Client: The target is a HigA family addiction module antidote protein from Coriobacteriia: MLIVSRKPTHPGEVLREEFMPDFGLSVAQLAKRLSVSRQSVNELVRERRAVSPDMALRLARLFGTSPQYWLNLQRNVDLWDSLDLGRASIEGIEPLPLCEMG

The starting nanobody, numbered sequentially along its chain, is: QLQLVESGGGLVQAGGSLRLSCTASGSRNTMGWFRQGPGKEREFVASISNGYKITYYVDSVKGRFTISRDNAKNTLYLQMNSLKSEDTAVYYCAALRRDYGEDSIHWGKGTRVTVSS

The two are predicted to dock like this:
């Protein structure tokens, strides 16, 4: 399905609203534990920075998730944003007819 | 306060090439190019997402235009090849900006592209 009906949760929101509070981590503490700059963490929790593969690996290691957990959240945001900007172009594509398989 | 500044517009002969740039004053999410031809409404041209760099193009420019971004330089590009007279328009840089889940769209002032026959 190419059309997303609901705005997806940004990985930065998940990090800010769930993981950081659950582990009692400030931006500064998280940056130190991840060995990244405070700016990188701040921009991520503000949802202004994408989760890169490097960041996904770091988050997965620290929090015990898979890296795919973070990357999948980012992928959904990317698809939503692309549809938001280019909806008319996407909706202009004619879908192929569904095949009846009996 | 996100600011977007386009450059690279100008006069070019049909069949020629032009590269547009848009420099942003800070980080932002998905970016794109729109254009407005004489007497027409502003239309989507291309977009590129922030994370995976997923690209989309309006059909009339596919295969001729290439969108790209350099996040380290906060710069968006549009390489325009095989230009046609119908590509004549003011080209606008656009950026989706997310801040704590709040989305807004920001526009540049535009750069004029004129394709002569």

Consultant: Every structure and outcome here is a computed prediction, and none has been tested by experiment.

Client: The first step is Y52L+D99E. How does it fare?

Consultant: It ranks lower than the start. The binder's Tyr52 lies against the target's Leu71, Gln74 and Arg75 and hydrogen bonds to the Leu71 backbone, while binder Asp99 forms salt bridges with target Arg46 and Arg48. Leucine lacks the ring and hydroxyl, and glutamate holds its charge farther out. Either could matter, but the variant cannot be placed reliably.

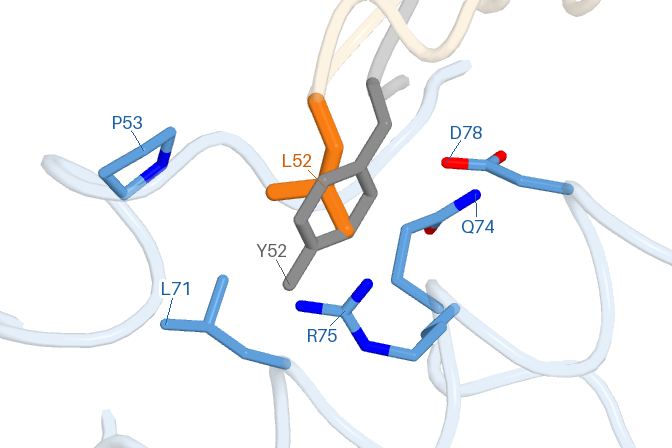
Y52L beside target Leu71, Gln74 and Arg75, with the old side chain gray, the new one orange and target residues blue. Each close-up shows one of several predicted models, with close polar atoms joined by dashes; the text counts only contacts that most of the models share.

Client: What about L96I+R98I+Y100W?

Consultant: That is predicted to be very harmful. In the start, binder Leu96 touches target Asp81, Asp84 and Leu85, binder Arg98 pairs with Asp81, and binder Tyr100 rests on target Arg16 and Arg46. The new contacts are uncertain, though isoleucine cannot keep a salt bridge, and the other swaps may fit less well.

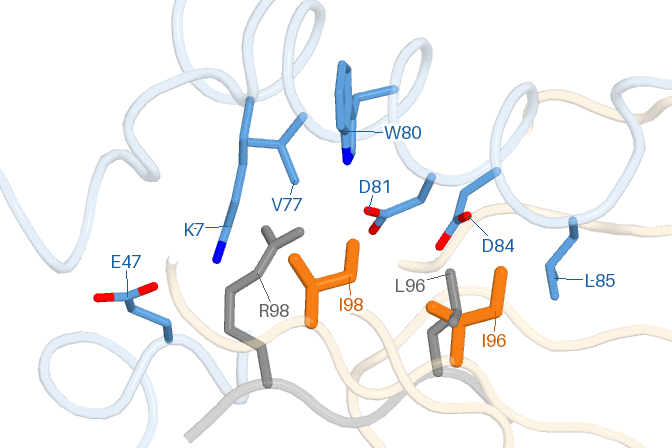
R98I and L96I, laid onto the earlier pose, near target Glu47, Asp81 and Leu85.

Client: And S27E+N29Y+G101Q?

Consultant: It ranks lower. Binder Ser27 only grazes the target, but Asn29 hydrogen bonds to the backbone of target Glu47, and the binder's Gly101 backbone bonds to target Lys7 and Glu47. No dependable pose emerges; larger side chains may disturb these close polar contacts.

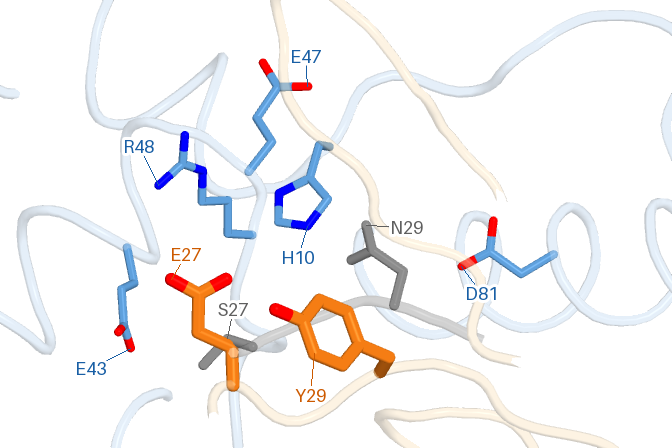
S27E and N29Y with target Glu43, Glu47 and Arg48.

Client: How does Y52R+R97T+Y100M do?

Consultant: It ranks far below the start. Threonine removes the positive charge that binder Arg97 holds near target Arg48, which ought to be welcome. However, the binder also gives up both Tyr52 and Tyr100. Losing their ring packing may outweigh any relief, although the new arrangement is unresolved.

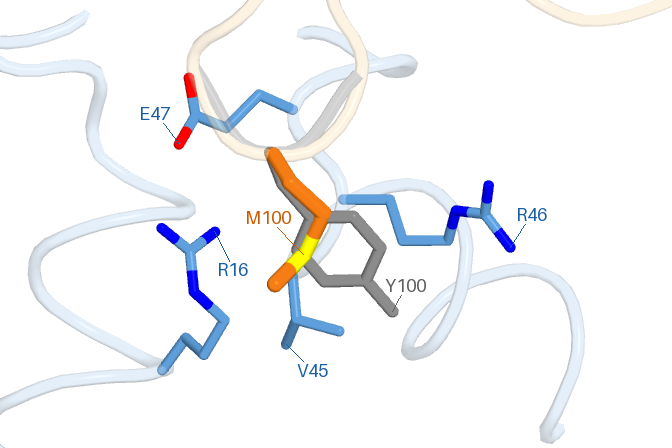
Y100M next to target Arg16 and Arg46.

Client: What happens with I54T+Y56R?

Consultant: The pair is predicted to be harmful. Binder Ile54 makes only glancing contact, whereas Tyr56 sits against the target's helical Ser82 and Ile90. A flexible, charged arginine plausibly suits Ile90 less than a ring does, but there is no trustworthy pose to confirm it.

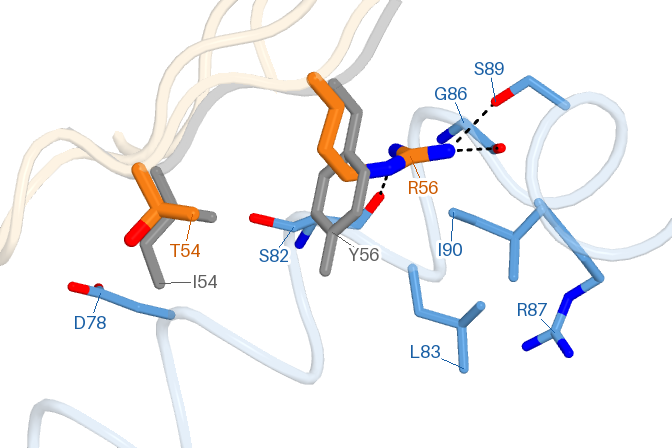
Y56R and I54T near target Asp78, Ser82 and Ile90.

Client: And G32A+G101N?

Consultant: This ranks lower, so the start remains the current lead. Binder Gly32 lies just within reach of target Leu85, and binder Gly101 offers its backbone to target Lys7 and Glu47. Glycine allows close approaches and unusual backbone angles, which either swap might prevent. Where the replacements sit is unclear.

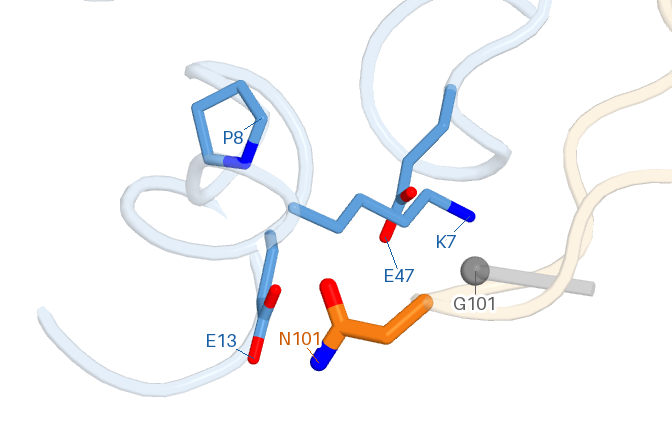
G101N with target Lys7 and Glu47.

Client: Where does S27Y+N50K+Y52R land?

Consultant: Much lower than the current lead. The binder's Asn50 originally touches the target's Ala50, and Tyr52 lies against target Arg75. The variant has no clear placement, but it loses that ring and adds positive charges facing an arginine-rich surface, so repulsion is a reasonable suspicion.

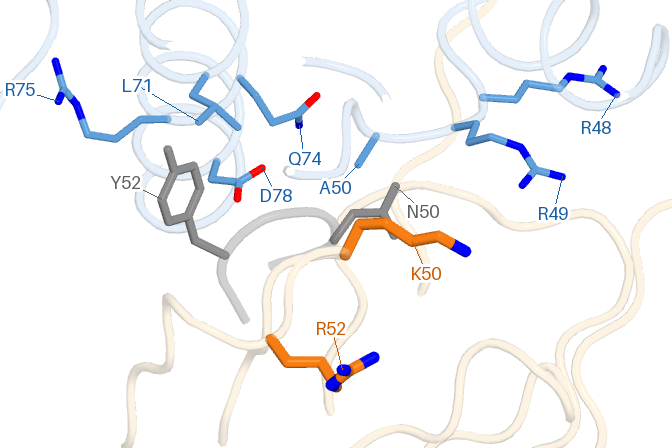
Y52R and N50K, overlaid on the earlier pose, with target Arg48, Arg49, Ala50 and Arg75.

Client: What does T30H+G51R+D99K do?

Consultant: It is predicted to be strongly harmful. Binder Thr30 hydrogen bonds to target Asp81, and the binder's Gly51 backbone to target Asp78, so bulk could crowd both spots. Lysine at 99 also reverses a charge that pairs with target Arg46 and Arg48. Without a reliable pose, all of these remain possible causes.

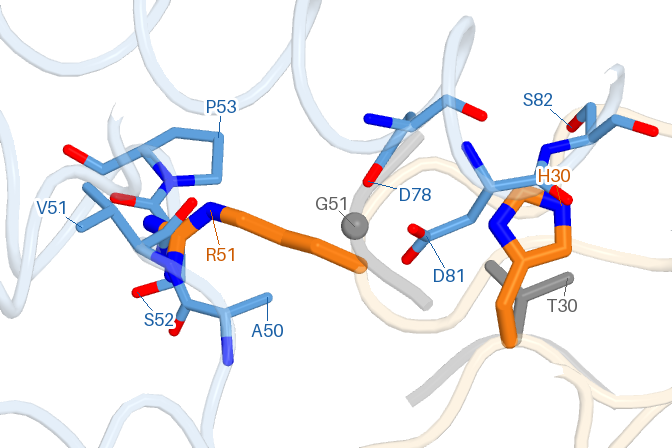
T30H and G51R, set on the earlier pose, near target Ala50, Asp78 and Asp81.

Client: How about R98G+G101S?

Consultant: That ranks far lower. Binder Arg98 lies along target Glu47 and forms a salt bridge with Asp81, and glycine has no side chain to do either. Moving a glycine from 101 to 98 may also reshape the binder's loop, though the resulting contacts cannot be read.

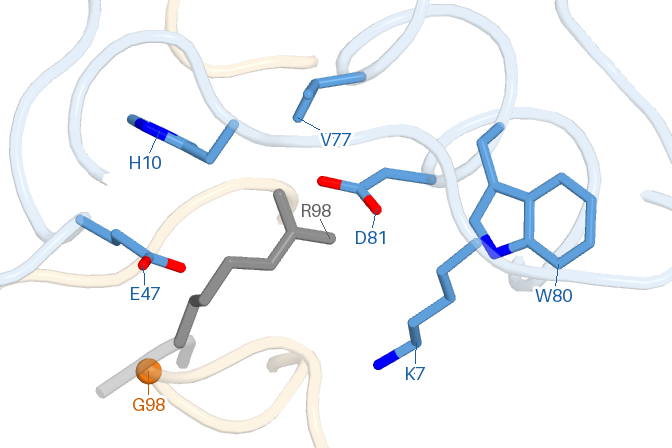
R98G among target Lys7, Glu47 and Asp81.

Client: And N29E+G32R+S49D?

Consultant: Together they are predicted to be very harmful. Binder Ser49 hydrogen bonds to target Asp78, and binder Asn29 to the backbone of target Glu47. The swaps would put acids beside acids and a bulky arginine near target Leu85. I infer repulsion or crowding, since the pose itself is uncertain.

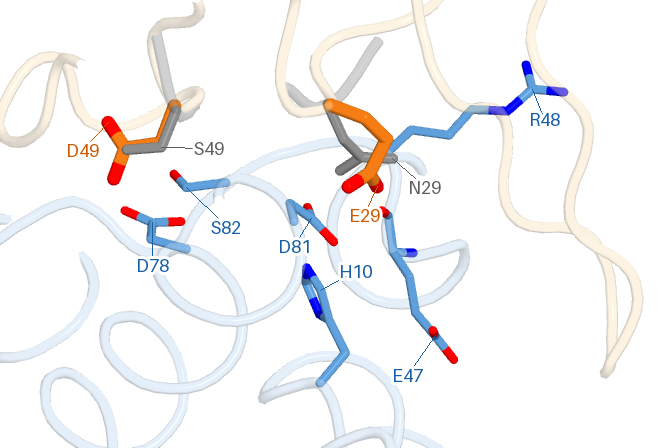
S49D and N29E, superimposed on the earlier pose, with target Glu47, Asp78 and Asp81.

Client: What comes of G51L+Y52E+Y56D?

Consultant: A much lower ranking. Binder Gly51 and Tyr52 both bond to target Asp78 through their backbones, and binder Tyr56 covers target Ile90. No convincing pose results. Exchanging the rings for acids probably sacrifices packing while bringing negative charge toward Asp78.

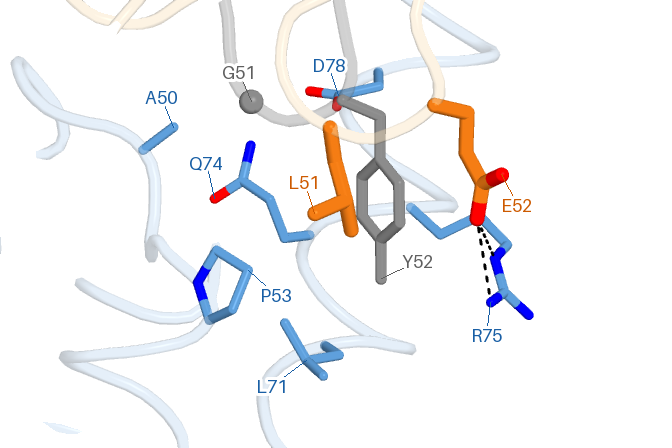
Y52E and G51L beside target Gln74, Arg75 and Asp78.

Client: How does R28L+S49T+Y56F fare?

Consultant: It ranks higher and becomes the current lead. Binder Leu28 only brushes target Arg48, as the arginine does in the start, but without the like charge. Binder Thr49 keeps the hydrogen bond to target Asp78. Phe56, lacking tyrosine's hydroxyl, meets target Gly86, Ser89 and Ile90 instead of Ser82 and Ile90, while binder Thr30 loses touch with target Leu85. Less repulsion or a more hydrophobic ring could explain the gain, but no swap is isolated.

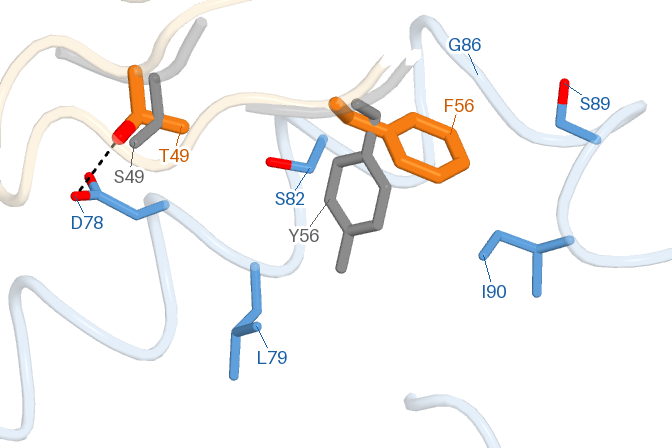
Y56F and S49T with target Asp78, Gly86, Ser89 and Ile90.

Client: From that lead, what about G51S+R98D?

Consultant: It ranks far lower. The binder's Arg98 sits by the target's Glu47 and Asp81, so aspartate would probably turn attraction into repulsion. Serine at 51 may also disturb the backbone bond to target Asp78. Neither new side chain can be located with confidence.

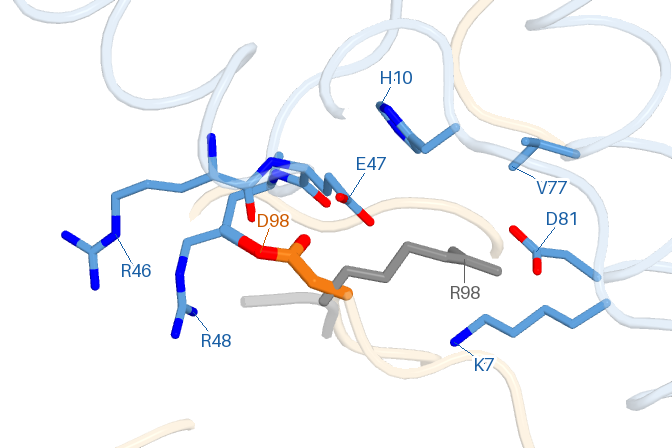
R98D near target Lys7, Glu47 and Asp81.

Client: And T30Y+Y52L?

Consultant: This step is predicted to be severely harmful. The binder's small Thr30 bonds to target Asp81, where tyrosine may not fit, and leucine at 52 cannot reproduce tyrosine's hydrogen bond to the target's Leu71 backbone. The modelled placement is too doubtful to say more.

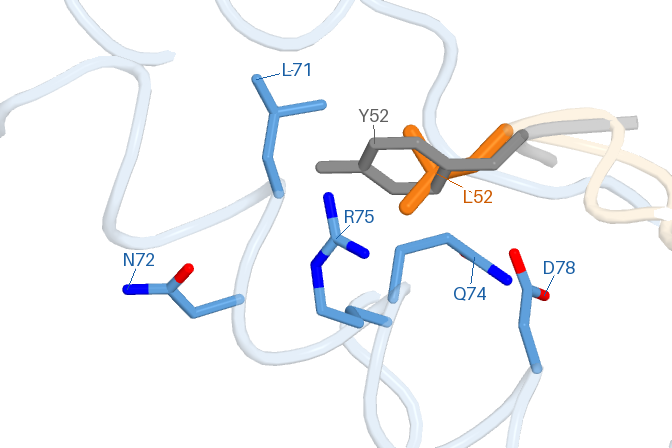
Y52L with target Leu71, Gln74, Arg75 and Asp78.

Client: What does T49S+N50D do?

Consultant: It is predicted to be helpful, and both swaps join the current lead. Binder position 49 returns to serine and still bonds to target Asp78. In the previous lead, binder Asn50 only skims target Arg48, Arg49, Ala50 and Asp78; Asp50 now rests on Ala50 and hydrogen bonds to its backbone. That bond and a negative charge near the arginines are plausible reasons, though serine may contribute.

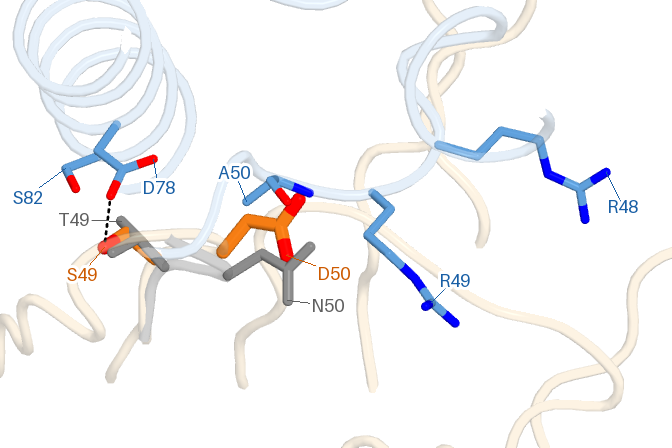
N50D and T49S beside target Arg48, Arg49, Ala50 and Asp78.

Client: How about G51T+R97Y+R98Y?

Consultant: It ranks far below the current lead. Binder Thr51 keeps the backbone bond to target Asp78 and adds contacts with target Val51 and Gln74. Binder Tyr97 hydrogen bonds to target Arg48, and binder Ser27 and Asn29 gain bonds too. However, binder Tyr98 replaces the salt bridge to target Asp81 with a hydrogen bond and packing, and binder Tyr52 loses contact with Gln74. Those losses may matter, but the contacts alone do not explain so large a drop.

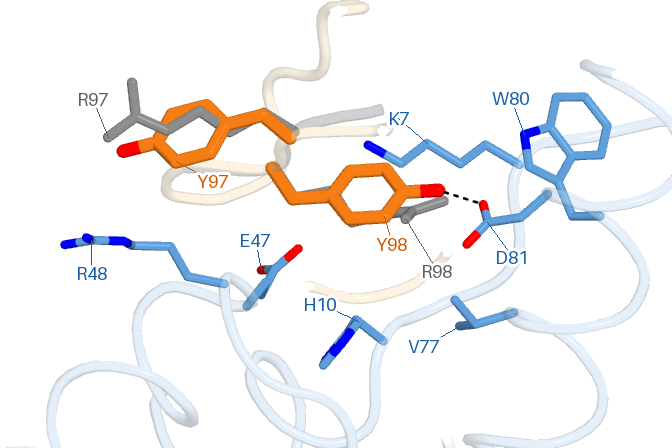
R98Y and R97Y with target Lys7, Glu47, Arg48 and Asp81.

Client: Which design is best overall?

Consultant: The one carrying R28L+N50D+Y56F relative to the start. It ranks far higher than the start, and its interface is predicted with moderate confidence: QLQLVESGGGLVQAGGSLRLSCTASGSLNTMGWFRQGPGKEREFVASISDGYKITFYVDSVKGRFTISRDNAKNTLYLQMNSLKSEDTAVYYCAALRRDYGEDSIHWGKGTRVTVSS

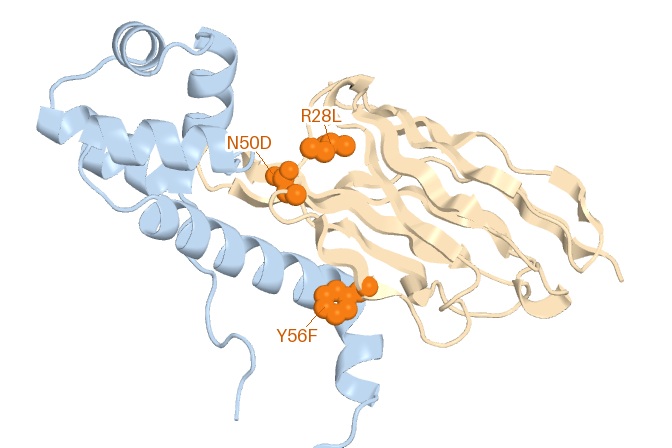
The whole final complex, with the target pale blue, the binder pale orange and side chains that differ from the start as orange spheres.

Client: So what does this target want from a binder?

Consultant: The predictions favor hydrogen bonds and complementary charges. The target's Asp78 takes a small hydroxyl side chain at binder position 49, serine or threonine, plus the backbones of Gly51 and Tyr52. Its Asp81 takes binder Thr30 and Arg98. Its basic loops suit acids on the binder: Asp99 by target Arg46, Asp103 by target Lys7, and Asp50 by target Ala50.

For packing, they favor binder Tyr52 against target Leu71, Gln74 and Arg75, Tyr100 against target Arg16 and Arg46, and Phe56 on target Ile90. The binder's Phe34, Phe44 and Leu96 give target Leu85 hydrophobic cover, and an uncharged residue at binder position 28 may suit nearby target Arg48.

They disfavor variants that enlarge binder Gly51 or Gly101, replace Tyr52, Arg98 or Tyr100, put a charge at 56, or bring like charges together. Those swaps all come in combinations, so each position's share is an inference, and extra contacts alone do not ensure stronger predicted binding.